Nanobody mutants against an IS200-like transposase domain protein

The target is a bacterial Transposase IS200-like domain-containing protein: MPRANRYFLPDHLWHITHRCHKKEFLLKFAKDRSTWIKWLFEAKKRYGLQVLNYTVTSNHIHLLVHGHEDKDVIPRSLQLVAGRTGQEYNQRKKRKGAFWEDRYHATAVDVDEHLVKCLVYIDMNMVRARVVKHPKEWSHGGYPEIVKPQQRYRIISRDLLKRLLDIDDDLSKVYSGWVQAAVDERTPRQPGWTESVAVGCKVFVEKIKELLGGKACGRRVHEVDKTGSYALKEPVSAYNDVFGGEMGLLRSENRLFWDIYPDI

The starting nanobody, numbered sequentially rather than by an antibody scheme: EVQLVESGGGLVQPGGSLTLSCAASGSISGFDLLAWYRQAPGKKRELVAGIDRDGDTDYMDSVKGRFTISRDNAKNSVYLQMNSLRAEDTAVYYCAAFEDPPGYDMYYWGQGTLVTVSS

Modelled complex:
Amino acid sequence: MPRANRYFLPDHLWHITHRCHKKEFLLKFAKDRSTWIKWLFEAKKRYGLQVLNYTVTSNHIHLLVHGHEDKDVIPRSLQLVAGRTGQEYNQRKKRKGAFWEDRYHATAVDVDEHLVKCLVYIDMNMVRARVVKHPKEWSHGGYPEIVKPQQRYRIISRDLLKRLLDIDDDLSKVYSGWVQAAVDERTPRQPGWTESVAVGCKVFVEKIKELLGGKACGRRVHEVDKTGSYALKEPVSAYNDVFGGEMGLLRSENRLFWDIYPDI
Amino acid sequence: EVQLVESGGGLVQPGGSLTLSCAASGSISGFDLLAWYRQAPGKKRELVAGIDRDGDTDYMDSVKGRFTISRDNAKNSVYLQMNSLRAEDTAVYYCAAFEDPPGYDMYYWGQGTLVTVSS
């Protein structure tokens, strides 16, 4: 497992999702969501994780990060956050067994408008779920920090966001405007952000396919919507998923993570 | 769309008991989580108890051992038995149902029922 991290290319944007084991709602209490956020801050502090956005729901998390030159930063960060969250929950509840599903998912996200769409999509999660009416009401997500940065315990890399979005002026005003527009439009779900290997323009998605090499064999580039967004699908066939042949195996690029937490 | 209606709230003395009921307009057997939340004046809404599809229950620390959540799929109902009530249990209690079809999280909420614990 020495090179499981090749999938997290440096200078690329990664949308990561991870669900609780067996669709359980192990994050349903605010205390447990706060524990995940605490360990996310610790991962930033220890490893230099570059966080662009996140949200924690009752049964899964969304995390948007920028690829570090050190390819081990993201896998180590995910290991710390997932492992510690699961350990503290199990200790508090006197529970045994896995907290998380065997696999998390990572989607490469293009820059410019696709980054904007992904940031907003993450913050709109609990609005789509009818838990809150606006992302400002959800304290277990990145929106509050993006629009009103704190002096201490900062998780979001706001300066990096400004550079990636090419924003010279007030990030808070610009971003809150984008989120408000999404609230007014009631933006629908976009499975491509959570079920694809990459989302972006055609050139970007084909470049990711090329960079994956043999691991991209049999994968196809598909148009996600009429706005020119494309996706690269996972190679796991629906037929194999139904029979459970190779289900539950970690992707090779993420195997180091699961080898350390076999019961989480 | 499933509608949830709570009942059973009221005024009770410390140490007393109440049973809250939540009647659903349709089947509750398909929901991944059924739950009771509460919101006291000036506080955020907080999860009190949940029961999943398999019947596994979970509680906030301060009510564990005093409150019991249950479900009756045949009657499309969810219950919260509240014993040994305390002043800090005073709140509006909400029934909630949650389903997680692939790519879609949806919460359904009741209107709430008031529980007041005072001597």

All structures and changes in binding described here are computed predictions, unconfirmed by measurement.

Is the F98Y mutant predicted to strengthen or weaken binding? It is predicted to weaken it. In the starting design, Phe98 of the binder's CDR3 loop rests against target Phe25. Tyrosine adds only a hydroxyl, yet the mutant cannot be placed reliably on the target. The site may lack room for that group, or a partner for it. The starting design remains the incumbent.

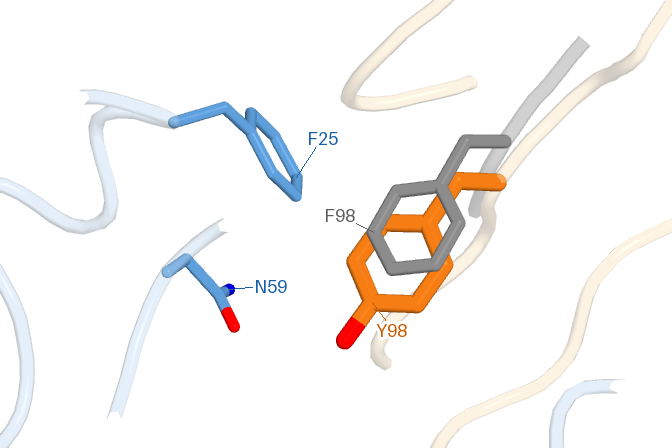
F98Y beside target Phe25 and Asn59, with the old side chain in gray, the new one in orange and target residues in blue. Only one of the repeated predictions is pictured each time, with dashes for its possible hydrogen bonds; a bond that most other predictions lack is treated as absent in the text.

Is the M106E mutant predicted to bind more strongly? No, its predicted binding is much weaker, and the mutation is dropped. Met106 in CDR3 lies against target Arg130. Glutamate might seem a natural partner for arginine, but no dependable complex emerges. Methionine probably covers the hydrocarbon part of the arginine, a job that suits a carboxylate poorly.

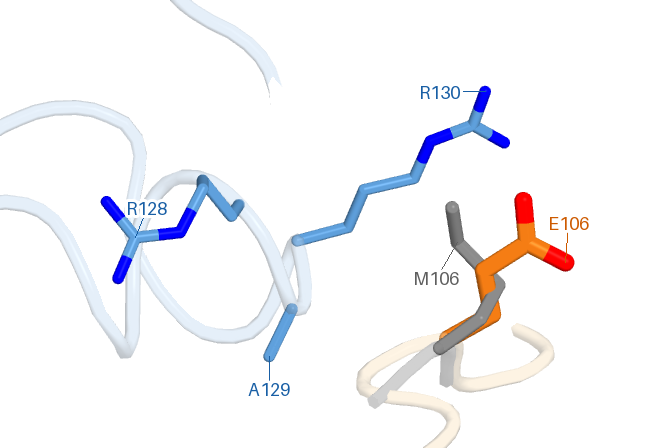
M106E with target Arg128, Ala129 and Arg130.

Does G103H favor or disfavor binding? It is predicted to disfavor it, so glycine stays. The backbone of Gly103 in CDR3 hydrogen-bonds to target Arg189, whereas the mutant's placement is uncertain. Histidine may crowd this spot or resist a backbone shape that glycine adopts easily.

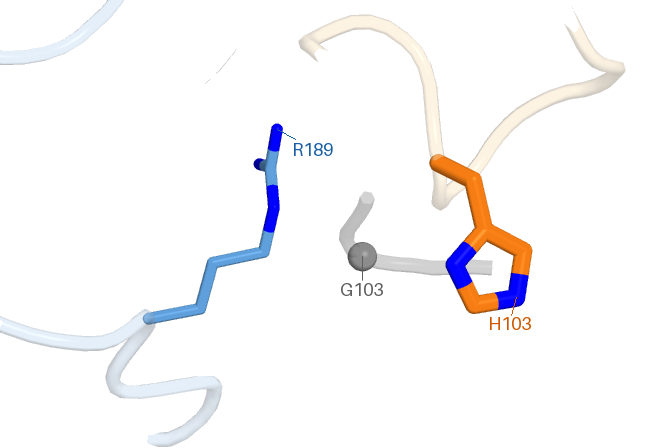
G103H overlaid on the earlier design's pose, with target Arg189.

Does P102G strengthen or weaken predicted binding? It strengthens it greatly in the model, and this mutant becomes the incumbent. Pro102 in CDR3 has no lasting contact with the target, and Gly102 only grazes target Arg19 and Glu195, so contacts do not explain the gain. Proline's ring restricts the backbone, and removing it plausibly lets neighboring residues settle into better positions.

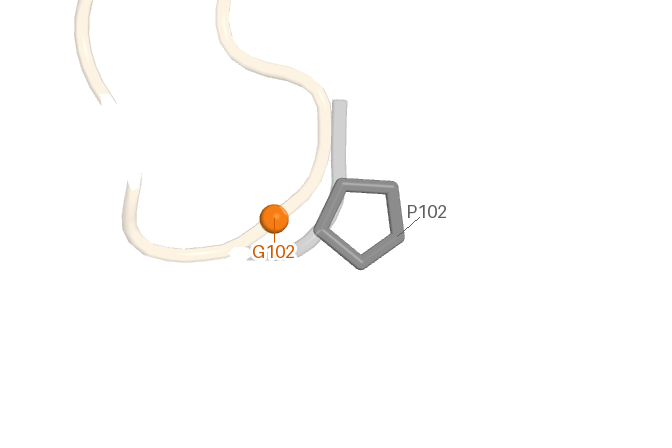
P102G, with no target residue near enough to be drawn.

Is the M106V mutant expected to bind more strongly? No, it is expected to bind far more weakly, and methionine is kept. The incumbent has Met106 against target Arg130, but the mutant yields no trustworthy bound structure. Since valine and glutamate both fare badly, nonpolar character alone seems insufficient. The position probably needs methionine's reach and flexibility as well.

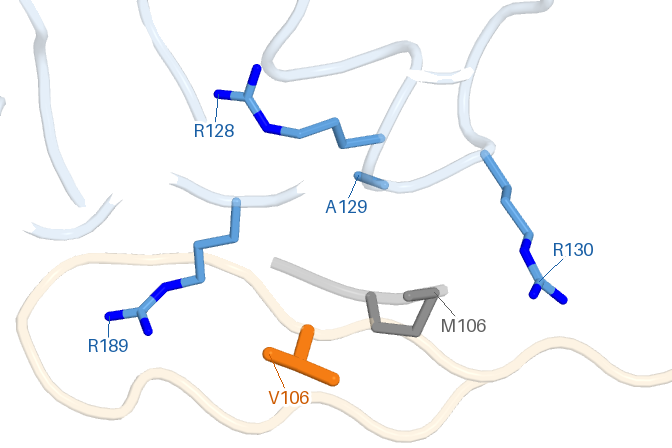
M106V with target Arg128, Ala129, Arg130 and Arg189.

Is binding favored or disfavored by D105T? Neither, according to the prediction, so the incumbent stands. Asp105 in CDR3 only skims target Thr57, Ser58, Asn59, His60, Asn125 and Ala129. Thr105 sits against target Phe25 and Asn59 and hydrogen-bonds to the latter. Elsewhere, binder Asp100 gains a backbone hydrogen bond to target Lys23, while binder Tyr107 loses its backbone-to-backbone bond with target Ala129. The gains and the loss may cancel.

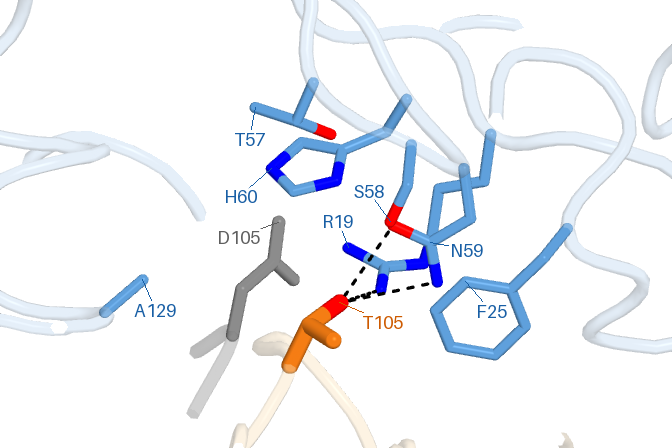
D105T among target Arg19, Phe25, Thr57, Ser58, Asn59, His60 and Ala129.

Is Y104W predicted to strengthen or weaken binding? Neither; predicted binding stays about the same, and tyrosine is retained. Both Tyr104 and Trp104, in CDR3, lean on target Arg189. Aromatic rings pair well with arginine's flat, charged group, and the larger ring apparently adds little.

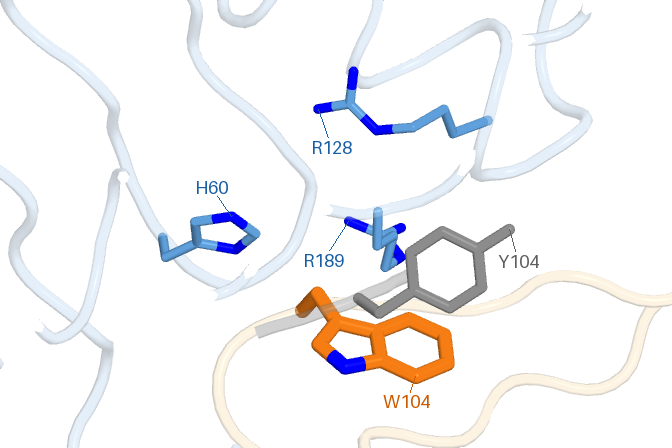
Y104W with target His60, Arg128 and Arg189.

Does the D105E mutant bind more strongly in the prediction? Yes, its computed binding is stronger, and D105E joins P102G in the incumbent. Where Asp105 merely brushes the surface, Glu105 lies against target Thr57 and hydrogen-bonds to it. The charge is unchanged, so the likely benefit is the extra methylene, which brings the carboxylate within reach of this polar target loop. Threonine, which is also short, makes different contacts for no net gain.

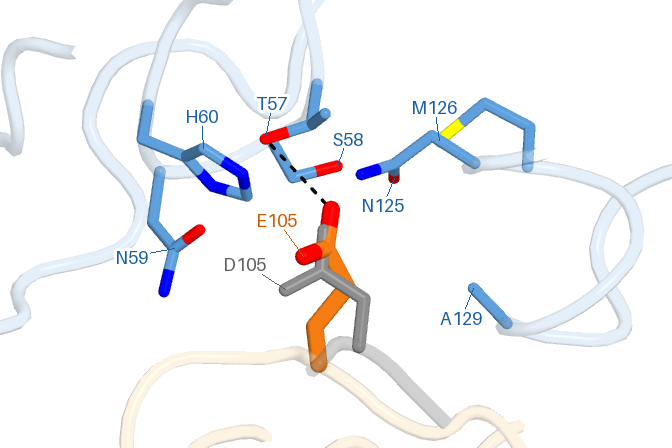
D105E among target Thr57, Ser58, Asn59, His60, Asn125, Met126 and Ala129.

Does Y108D work for or against binding? It is predicted to work strongly against it and is set aside. Tyr108 in CDR3 has only marginal contact with target Arg130, yet with aspartate no convincing complex is found. So light a contact does not explain so large a loss, and the nearby positive charge evidently does not make an acid welcome.

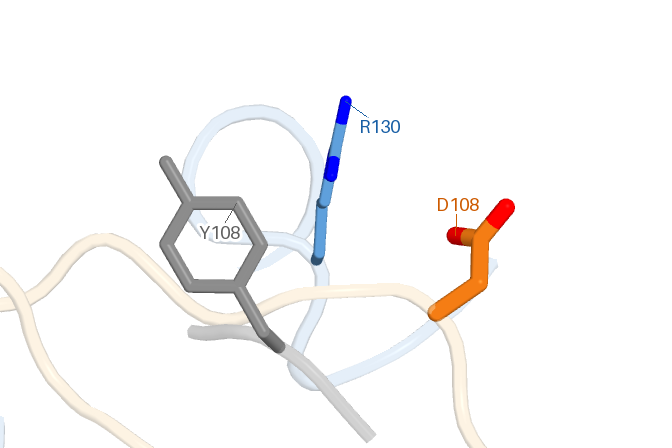
Y108D overlaid on the earlier design's pose, with target Arg130.

Is Y108G expected to strengthen or weaken binding? It is expected to weaken it sharply, so Tyr108 stays. Glycine removes the side chain near target Arg130, and the binding arrangement again becomes uncertain. Because no charge is added this time, the two mutants together point to the missing tyrosine. Its ring may support the shape of CDR3.

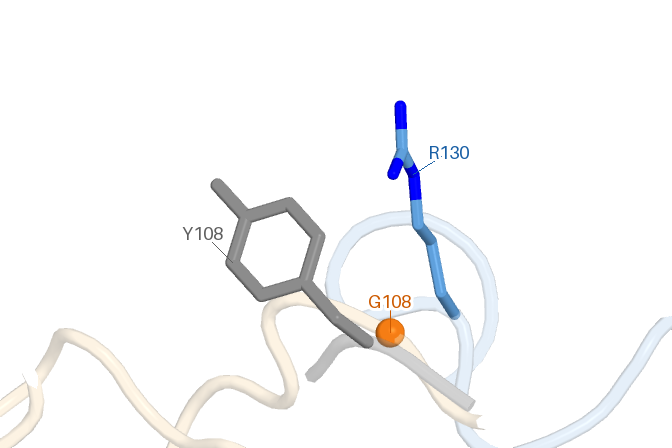
Y108G overlaid on the earlier design's pose, with target Arg130.

Is the Y59F mutant predicted to bind more tightly? No, it appears comparable, and the incumbent is unchanged. Tyr59 in CDR2 lightly touches target Phe29 and Lys93, and Phe59 does the same. The hydroxyl seems to contribute little at this position.

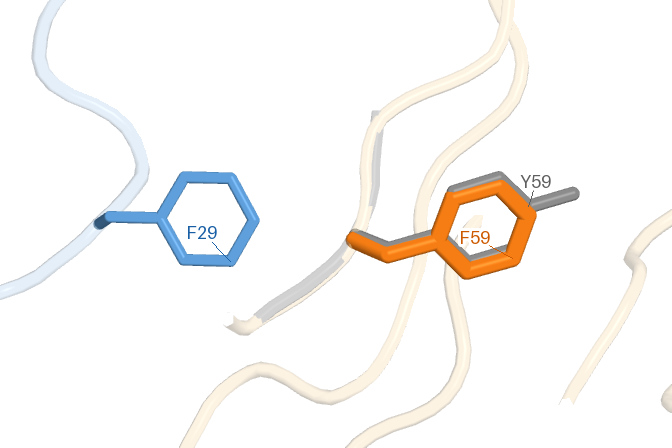
Y59F beside target Phe29.

Does D58M favor or disfavor binding? It heavily disfavors modelled binding and is not carried forward. Asp58 in CDR2 forms salt bridges with target Lys28 and Lys93 while nestling against Lys28 and Phe29. The mutant has no well-defined position on the target. Methionine could offer nonpolar contact but cannot pair with the lysines' charges, which probably accounts for the loss.

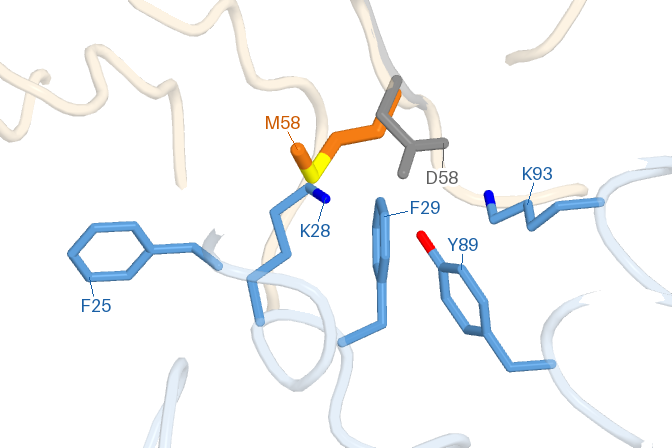
D58M overlaid on the earlier design's pose, with target Phe25, Lys28, Phe29, Tyr89 and Lys93.

Is F98I predicted to strengthen or weaken binding? It is predicted to strengthen it greatly, and it joins P102G and D105E in the incumbent. Like Phe98, Ile98 sits against target Phe25. Meanwhile, binder Glu105 shifts its packing from target Thr57 to Asn59. These modest changes do not fully explain the gain. Taken with F98Y, the result suggests a snug nonpolar site where a compact side chain fits better than an aromatic ring.

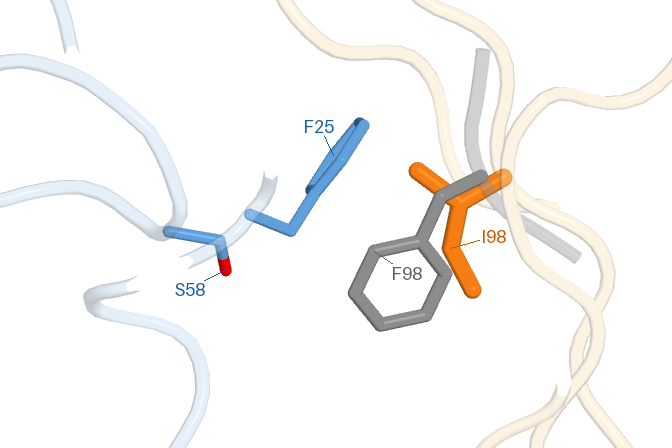
F98I with target Phe25 and Ser58.

Is the D100N mutant expected to bind more strongly? No, its predicted binding is comparable, so aspartate stays. Asp100 in CDR3 makes a salt bridge with target Arg19 and a hydrogen bond to target Asn59. Neutral Asn100 gives up both and rests on target Phe25 instead. The new contact may compensate, or the salt bridge may be worth little once the cost of removing water from its charges is paid.

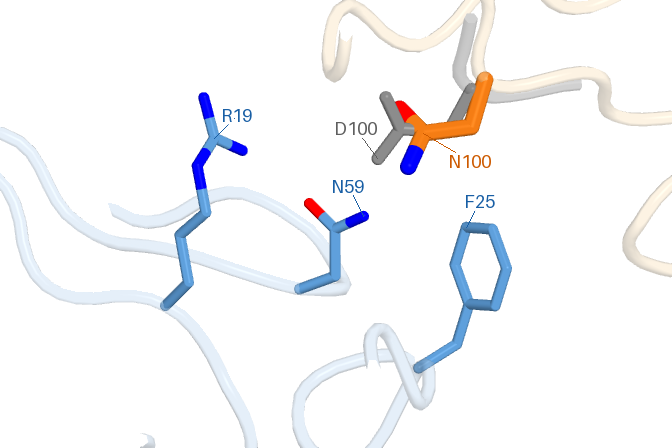
D100N with target Arg19, Phe25 and Asn59.

The best design overall carries F98I, P102G and D105E, and is predicted to bind far more strongly than the starting nanobody: EVQLVESGGGLVQPGGSLTLSCAASGSISGFDLLAWYRQAPGKKRELVAGIDRDGDTDYMDSVKGRFTISRDNAKNSVYLQMNSLRAEDTAVYYCAAIEDPGGYEMYYWGQGTLVTVSS

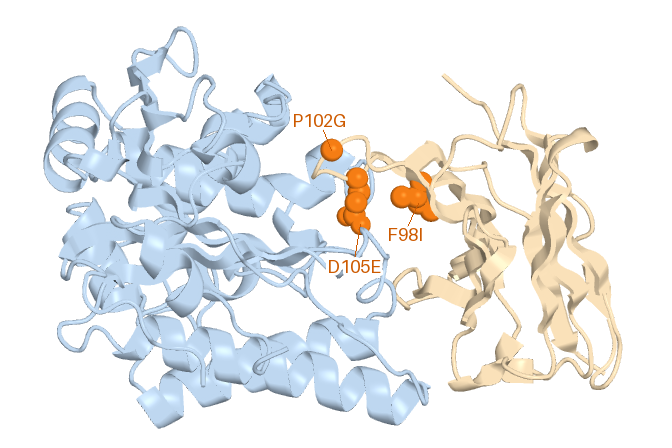
The whole final complex, with the target in pale blue, the binder in pale orange and the side chains that differ from the start as orange spheres.

The predictions favor a binder that covers the target's Phe25 and Phe29 and meets its basic residues with well-placed acids. Binder Asp32, Leu33 and Ile98 cover target Phe25, while binder Leu47, Asp58 and Met60 cover target Phe29. Salt bridges run from binder Asp58 to target Lys28 and Lys93, from Asp61 to target Lys31 and Arg92, from Asp100 to target Arg19, and from Glu1 to target Arg130. Of the two positions varied among these acids, 58 appears to need its charge, while 100 tolerates an amide.

In CDR3, the predictions favor a compact hydrophobic residue at 98, glycines at 102 and 103, and a glutamate at 105 that reaches target Thr57 and Ser58. They also favor methionine at 106 against target Arg130 and tyrosine at 108, while either tyrosine or tryptophan serves at 104. Binder Tyr107 hydrogen-bonds to target Ser58 and Ala129, and binder Trp109 to the backbone of target Arg130, though neither is tested by mutation.

The changes to avoid, on these predictions, are an added hydroxyl at 98, a rigid proline at 102, bulk at 103, a short or acidic side chain at 106, and the loss of the acid at 58 or the ring at 108. A nearby target arginine is not reason enough to add an acid, and light contact with the target does not make a binder residue dispensable.